# Side-chain swaps in a nanobody against an Actinoplanes CdiI domain protein

The target was a CdiI immunity protein domain-containing protein from Actinoplanes.

Target sequence: MAELEARSALQKVRDLLQSYVMDAGGMQGVRAEFEHTAQATTRFLRQELDALESVLADELPPGTLLRLVEDDANWGLDDPSDAGAAAFLREVADILRSVIDSAR

Starting nanobody, numbered sequentially along the chain: EVQLVESGGGLVQPGGSLRLSCAASGRTSGIILMGWFRQAPGQEREFVALIKWINGETDYSDSAKGRFTISRDNAKNTVYLQMNSLKPEDTGVYFCAARVKNSPVAFYWGQGTQVTVSS

In silico complex, binder last:
């Protein structure tokens, strides 16, 4: 059960990156995509934030976060490591949280 | 540009069912969300159901849960809303909506299809 839920959280983050982050053209673009979705509903965004925070809190196999960002966000990191990927994902999480909070 | 065309609205008795369809055309490759909103006279447009295009995950308003089912046909760029156990409160214009990634508008909207639930 915990393993299946952890895989579900990781898959939700992959989907989030492909939907809102890939091809967004920078963090301003990422914010805009979240804001546009939030105009309709925040329910997906809240679930995606929960999944993102869960992935960041978990101890995942080495290389998992780096591959996630490089493959599913299609984003070149200044620090191409799991630590650099985690920092990138935290920035995404912070933006998402800000958008959700502003949407009420 | 994306164009959305709804169909399937009509008049139905309470307890009845309707199936709405919405076909997207134009620059559809960037669609990330599709779904349905509705608007009753004198009220703001309200969320009914959305489906994530990448994976088929769904979200419903509280009033829709358990009675309405959103589904998709990716090959046809079409979303459906199966509405069961309809109530007079469900009466309104149902609008198809699509979020297209990197679009300057939040959602593209269809012109709407009327659903009337009346005995």
């Amino acid at each position: 059960m915990a393993e299946l839920e952890a895989r579900s959280a990781l898959q939700k983050v992959r989907d989030l990156l492909q939907s809102y982050v890939m091809d967004a053209g920078g963090m301003q673009g990422v914010r805009a995509e979240f804001e546009h979705t939030a105009q309709a509903t925040t329910r997906f965004l809240r679930q995606e934030l929960d999944a993102l925070e869960s992935v960041l809190a978990d101890e995942l196999p080495p290389g998992t976060l780096l591959r996630l960002v490089e493959d599913d966000a299609n984003w070149g990191l200044d620090d191409p490591s799991d630590a650099g990927a985690a920092a990138f994902l935290r920035e995404v999480a912070d933006i998402l949280r800000s958008v959700i909070d502003s949407a009420r | 540009e994306v164009q959305l065309v709804e169909s399937g609205g009509g008049l139905v008795q309470p307890g009845g069912s309707l199936r709405l369809s919405c076909a997207a055309s134009g620059r559809t490759s960037g669609i990330i969300l599709m779904g349905w909103f509705r608007q009753a006279p004198g009220q703001e447009r309200e969320f009914v159901a959305l489906i994530k295009w990448i994976n088929g995950e769904t979200d419903y308003s509280d009033s829709a849960k358990g009675r309405f089912t959103i589904s998709r046909d990716n090959a046809k760029n079409t979303v459906y809303l199966q509405m069961n156990s309809l109530k007079p409160e469900d009466t309104g214009v149902y609008f198809c909506a699509a979020r297209v990634k990197n679009s300057p508008v939040a959602f593209y909207w269809g012109q709407g299809t009327q659903v009337t639930v009346s005995s």

All structures and binding effects described here were computed, and only experiments could confirm them.

Round 1. The swap D59I, in the binder's CDR2, was predicted to leave binding about the same. D59 had formed a salt bridge with target R43 and a hydrogen bond with T41. Isoleucine could make neither, but rested against both residues and kept the contact with target F44. Nonpolar contact may have made up for the lost polar bonds. The starting design remained the running best.

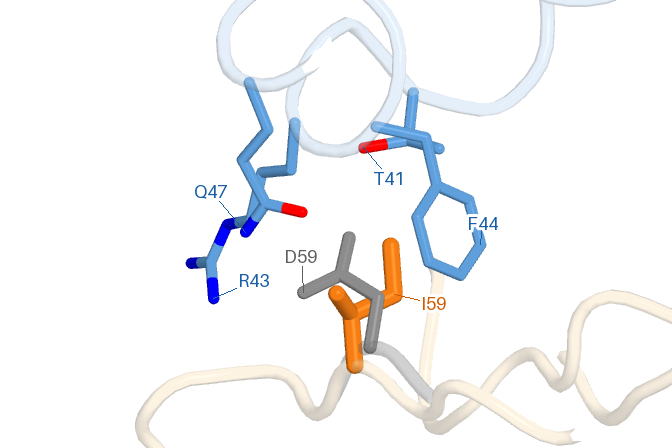
D59I beside target T41, R43, F44 and Q47, with the old side chain in gray, the new one in orange and target residues in blue. Throughout, dashed lines are the polar contacts of just the one model drawn; the discussion ignores those that don't recur across predictions.

Round 2. D59Q, at the same position, also made no appreciable difference to predicted binding. Glutamine lay against target R43 and F44 without the aspartate's salt bridge or hydrogen bond, which suggested that a negative charge was dispensable here. D59 was retained.

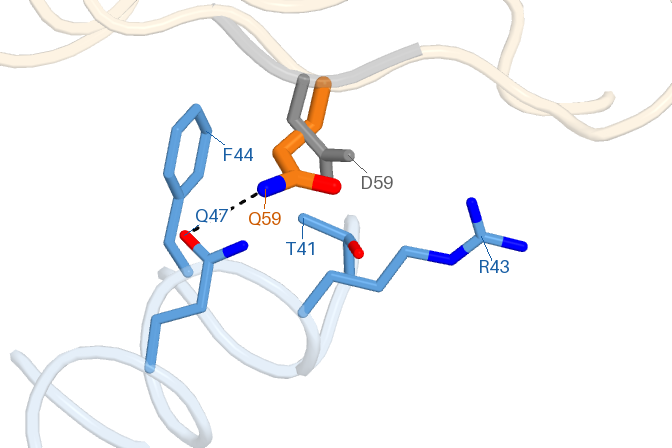
D59Q with target T41, R43, F44 and Q47.

Round 3. K52M/A106S, in CDR2 and CDR3, was predicted to improve binding and became the running best. Methionine gave up the lysine's salt bridge to target E48 but touched Y20 as well as F44, an aromatic setting that plausibly suited a flexible, nonpolar side chain. Serine formed hydrogen bonds with target H36 and Q39, where alanine had simply rested on H36. The backbone of binder T58 also gained a hydrogen bond to target R43. This round alone could not assign the gain to either swap.

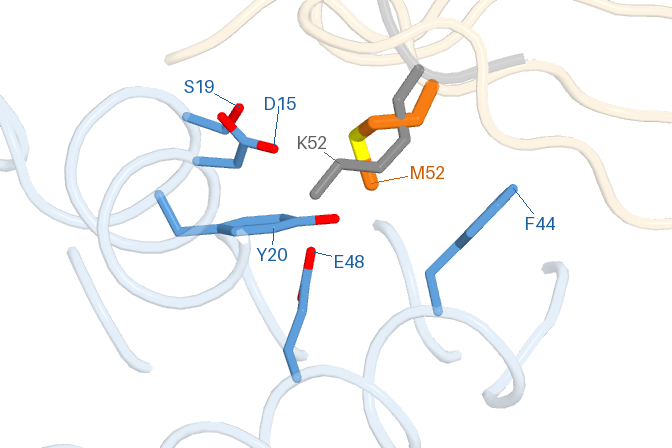
K52M among target D15, S19, Y20, F44 and E48.

Round 4. With T58W in CDR2, predicted binding was essentially unchanged. The backbone hydrogen bond to target R43 disappeared, and the tryptophan only grazed R43 and F44. The large ring apparently found little surface to cover, and the swap was not kept.

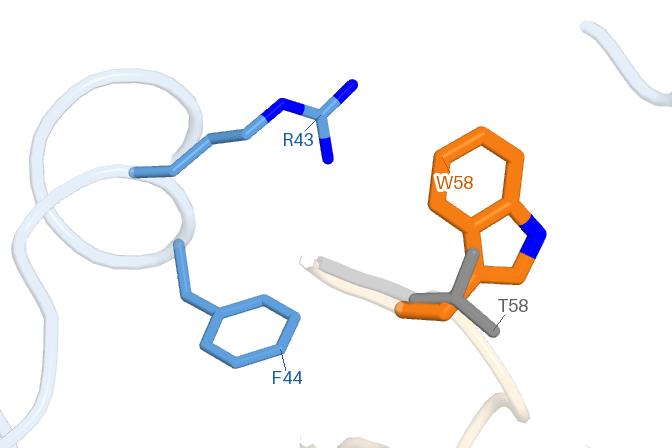
T58W near target R43 and F44.

Round 5. The L50N/R99T variant, altered in CDR2 and CDR3, was predicted to bind more weakly and was set aside. Threonine stayed against target H36 but lost the arginine's salt bridge to E33, while binder S106 lost its hydrogen bond to H36. Asparagine met target F44, which leucine had only brushed. The cost could have come from the missing polar bonds, from placing an amide against a hydrophobic ring, or from both.

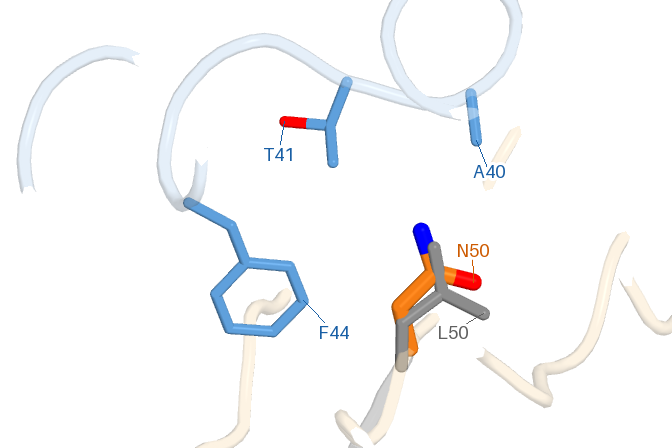
L50N with target A40, T41 and F44.

Round 6. I32S, in CDR1, had little effect on predicted binding. Isoleucine had leaned on target S19 and Y20, whereas the smaller serine made no lasting contact, and binder K101 also lost its hold on S19. These contacts seemed to contribute little in this design. The running best kept I32.

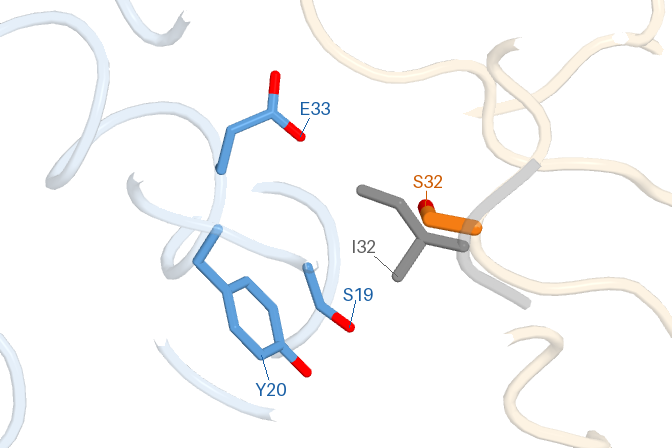
I32S near target S19, Y20 and E33.

Round 7. K101A, in CDR3, was predicted to impair binding. The lysine had donated hydrogen bonds to the target backbone at Q18, S19 and M22, where a helix gave way to a loop. Alanine lost them all and merely skimmed target E33. Exposed carbonyls at the end of a helix are good partners for an ammonium group, which probably explained the value of K101. The lysine stayed.

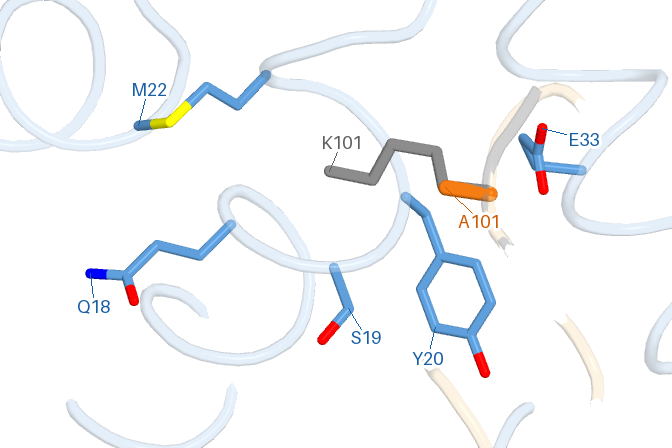
K101A with target Q18, S19, Y20, M22 and E33.

Round 8. The CDR2 swap N55K was predicted to impair binding severely and was discarded. Asparagine had formed a hydrogen bond with target D15. The lysine variant could not be placed reliably on the target, so no new contacts could be read. Its extra length, or repulsion from nearby target K12, was a possible but unconfirmed cause.

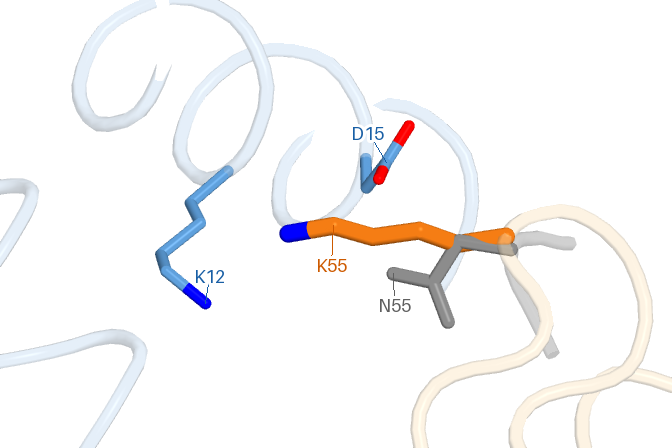
N55K with target K12 and D15.

Round 9. With N55S, the nanobody was predicted to bind more tightly, and this design became the running best. Serine sat against target D15 without the asparagine's hydrogen bond. Elsewhere, binder I32 gained contact with target E33 and binder L50 with target T41, while other contacts lapsed, including the bond from binder T58 to target R43. A smaller side chain may have let the loop settle more comfortably, though the contacts gave no clear explanation.

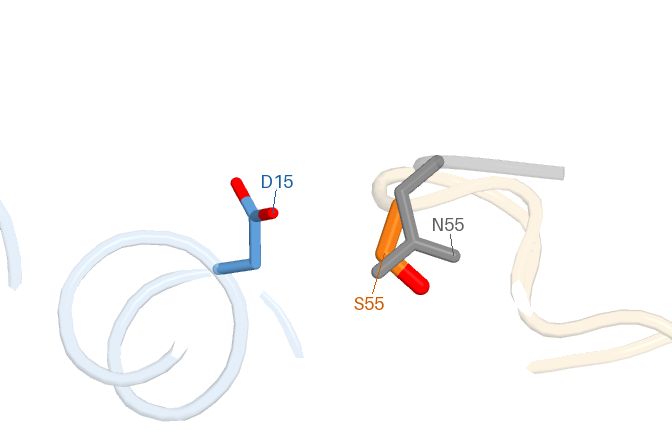
N55S beside target D15.

Round 10. E57A, in CDR2, was predicted to impair binding, so E57 was kept. Both glutamate and alanine touched target F44, and no other contact changed. The contacts therefore did not explain the loss, although a longer-range attraction between the glutamate and target K12 might have played a part.

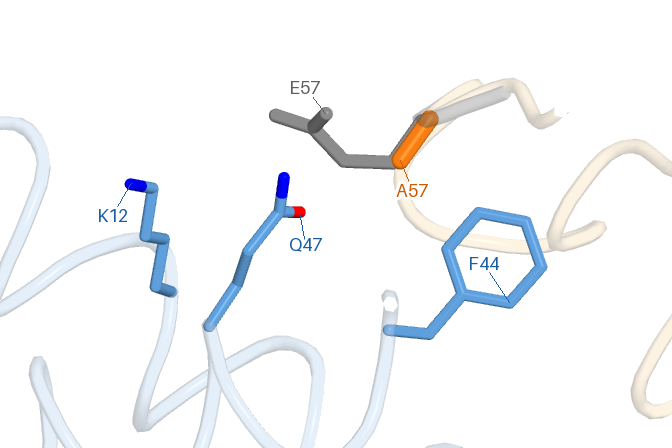
E57A near target K12, F44 and Q47.

Round 11. R99Q, in CDR3, was predicted to bind far more tightly and was carried forward as the running best. Arginine had formed a salt bridge with target E33 and lain against H36. Glutamine kept the H36 contact, fitted against T37, and formed hydrogen bonds with the side chains and backbones of target E33 and T37. Binder S106 traded its hydrogen bond to target H36 for simple contact, and binder F107 joined it there. The shorter amide, able both to donate and to accept hydrogen bonds, probably matched this stretch of helix better than the charged arginine had.

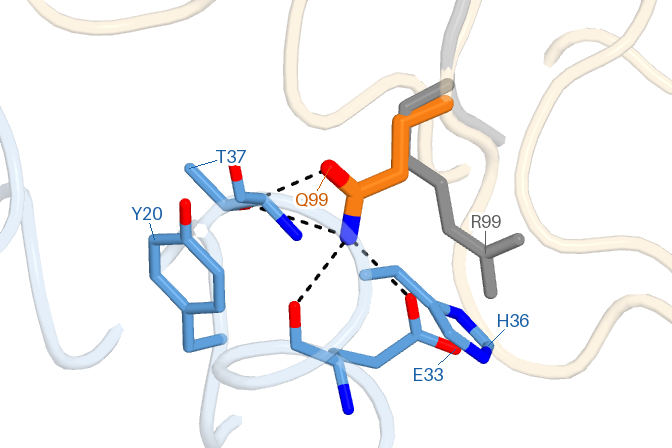
R99Q among target Y20, E33, H36 and T37.

Round 12. The CDR1 variant L33H was predicted to bind much more weakly and was dropped. Leucine had nestled against target T37 and F44, whereas histidine made only glancing contact with T37. New contacts from binder framework residue F47 to target A40 and T41 did not compensate. A rigid, polar ring may have been hard to accommodate in this partly hydrophobic space.

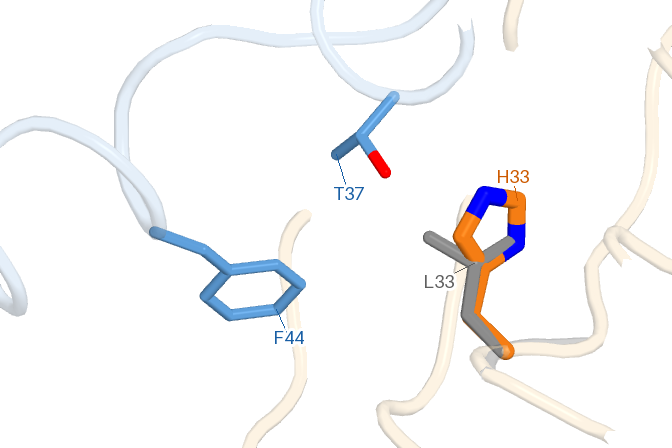
L33H with target T37 and F44.

Round 13. S55R, in CDR2, was predicted to impair binding. Arginine kept the serine's contact with target D15 and added a hydrogen bond to Q47 and a salt bridge to E48, but it also brought its positive charge close to target K12. Together with N55K, this suggested that a long, basic side chain suited the site poorly even when it found new partners. S55 remained.

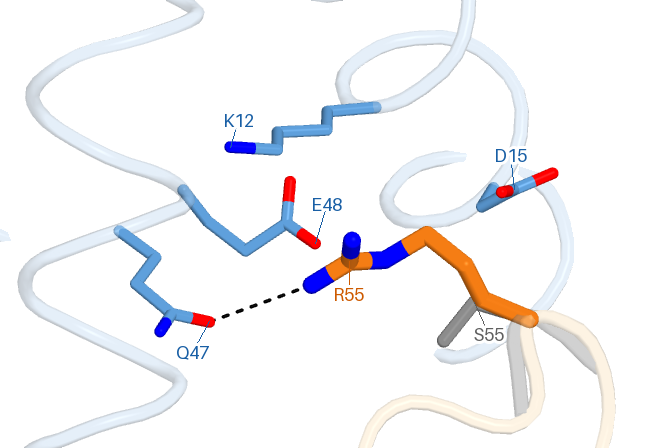
S55R among target K12, D15, Q47 and E48.

Round 14. With I32L in CDR1, the design was predicted to bind more weakly, and I32 was retained. Leucine preserved the contacts with target Y20 and E33 and added S19, so lost contact did not account for the result. Since serine had been tolerated in an earlier design, a bulky side chain of a different shape may have cost more than a small one.

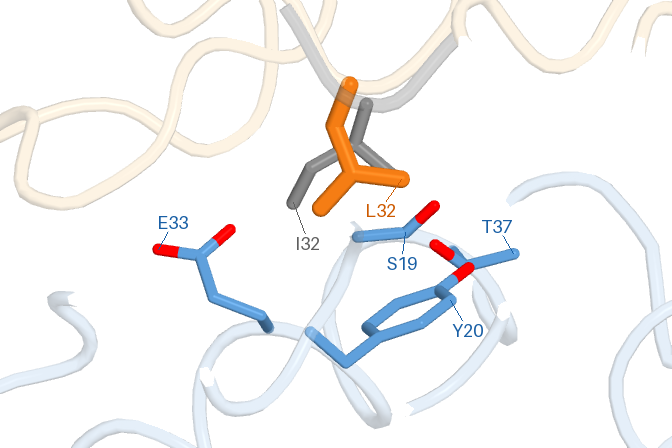
I32L with target S19, Y20, E33 and T37.

Round 15. D59T, in CDR2, left predicted binding about where it was and was not adopted. Threonine stayed against target F44 and formed a hydrogen bond with R43 in place of the aspartate's bond with T41. The backbone of binder Y60 also bonded to target R43. Once again, position 59 appeared able to exchange one set of interactions for another.

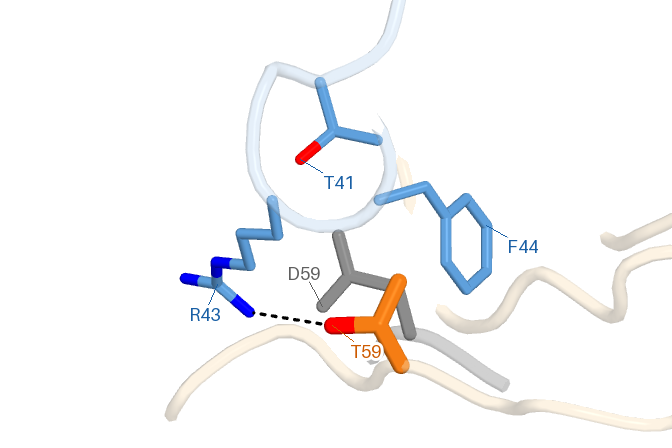
D59T beside target T41, R43 and F44.

Round 16. S106A, which restored the original CDR3 residue, was predicted to bind about as tightly as the running best. Alanine touched target H36 as serine had, although binder F107 lost contact with that histidine. The hydroxyl thus seemed unnecessary by this stage. This pointed toward K52M as the useful swap in round 3, but only tentatively, because serine had been making hydrogen bonds then. S106 stayed.

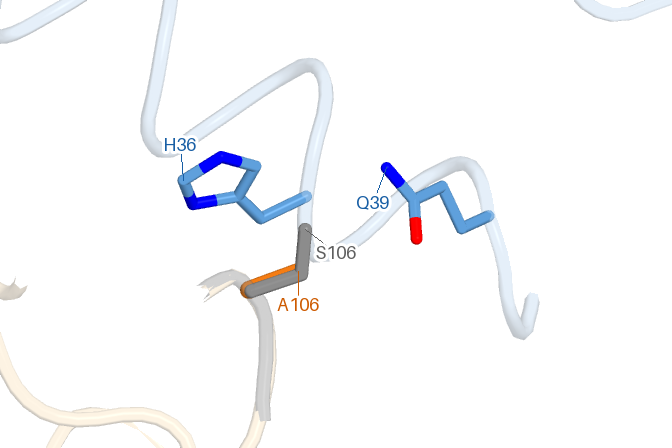
S106A with target H36 and Q39.

Round 17. L33T, in CDR1, produced no clear change in predicted binding, and L33 was kept. Like histidine, threonine lost the contact with target F44 and scarcely reached T37, while binder F47 met target A40 and T41. Because the outcomes differed so much, the penalty for L33H probably arose from the histidine's own bulk or chemistry more than from the missing leucine contacts.

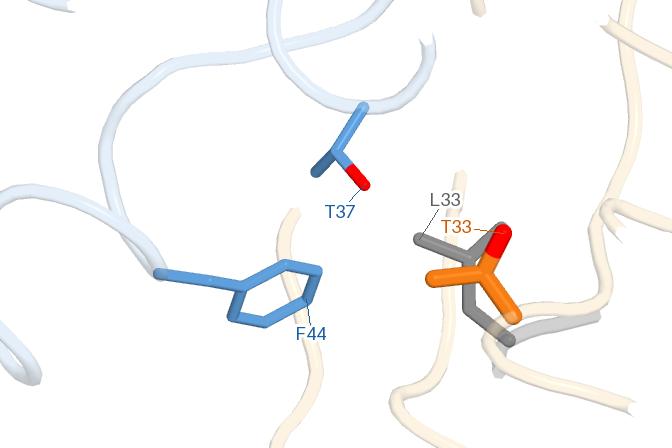
L33T near target T37 and F44.

Round 18. I51L/S106Q, in CDR2 and CDR3, was predicted to be roughly neutral for binding. Leucine, like isoleucine, only brushed target F44. Glutamine kept the serine's contact with target H36, bonded to its backbone and reached Q39, while binder F107 lost touch with H36. The added contacts brought no evident net benefit, and neither swap was carried forward.

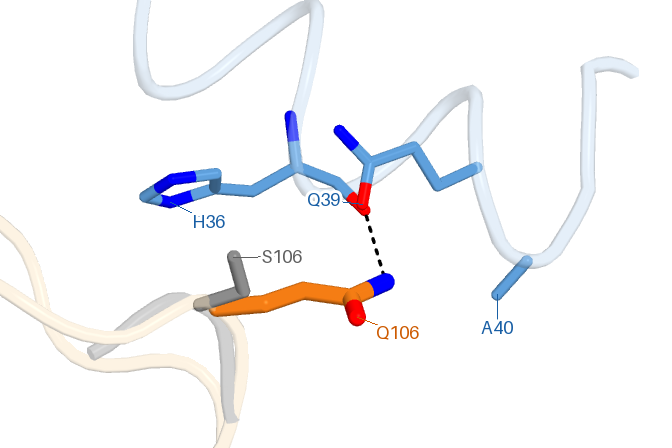
S106Q with target H36, Q39 and A40.

Round 19. I32M/S55A, in CDR1 and CDR2, was predicted to impair binding greatly and was rejected. Methionine touched target Y20 and E33 as isoleucine had, and alanine replaced serine against target D15, so the contacts left the loss unexplained. A poorer fit at binder position 32 or the missing hydroxyl at 55 could have contributed, but their effects could not be separated.

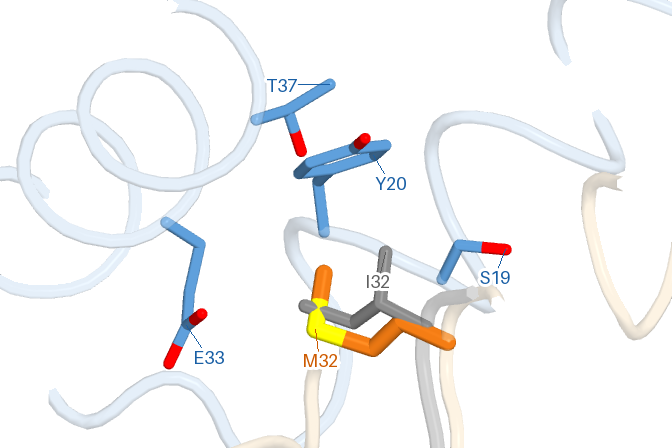
I32M among target S19, Y20, E33 and T37.

The best design overall came from round 11 and carried K52M/N55S/R99Q/A106S. It was predicted to bind far more tightly than the starting nanobody, and its interface was modelled with confidence.

Final sequence: EVQLVESGGGLVQPGGSLRLSCAASGRTSGIILMGWFRQAPGQEREFVALIMWISGETDYSDSAKGRFTISRDNAKNTVYLQMNSLKPEDTGVYFCAAQVKNSPVSFYWGQGTQVTVSS

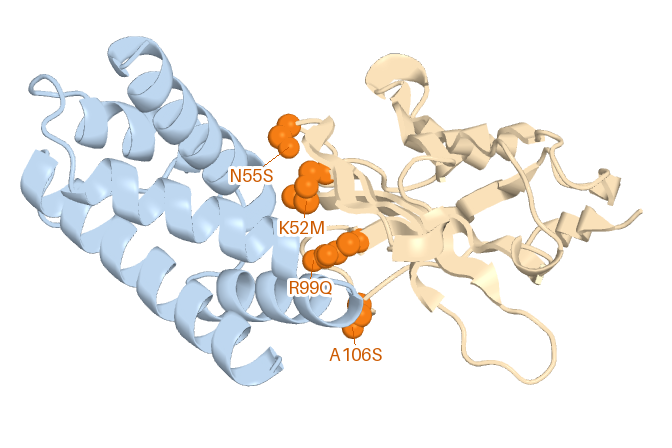
The whole final complex, with the target in pale blue, the binder in pale orange and the side chains that differ from the start as orange spheres.

Against this target, the predictions favored a CDR3 that formed hydrogen bonds with the target's backbone. Glutamine at binder position 99 suited target E33 and T37, and lysine at 101 suited the carbonyls of target Q18, S19 and M22. In CDR2 they favored a small serine at 55 beside target D15, glutamate over alanine at 57 and, less certainly, a nonpolar methionine at 52 against target Y20 and F44. In CDR1, nothing tried improved on isoleucine at 32 or leucine at 33, although serine and threonine, respectively, were tolerated. Binder positions 58, 59 and 106 accepted quite different side chains with little predicted effect.

The predictions argued against long, basic residues at binder position 55, histidine at 33, leucine at 32 and trimming E57 or K101 to alanine, as well as the combinations L50N/R99T and I32M/S55A. Overall, they appeared to favor side chains whose size and hydrogen bonding matched the local surface over those that simply added bulk or a salt bridge.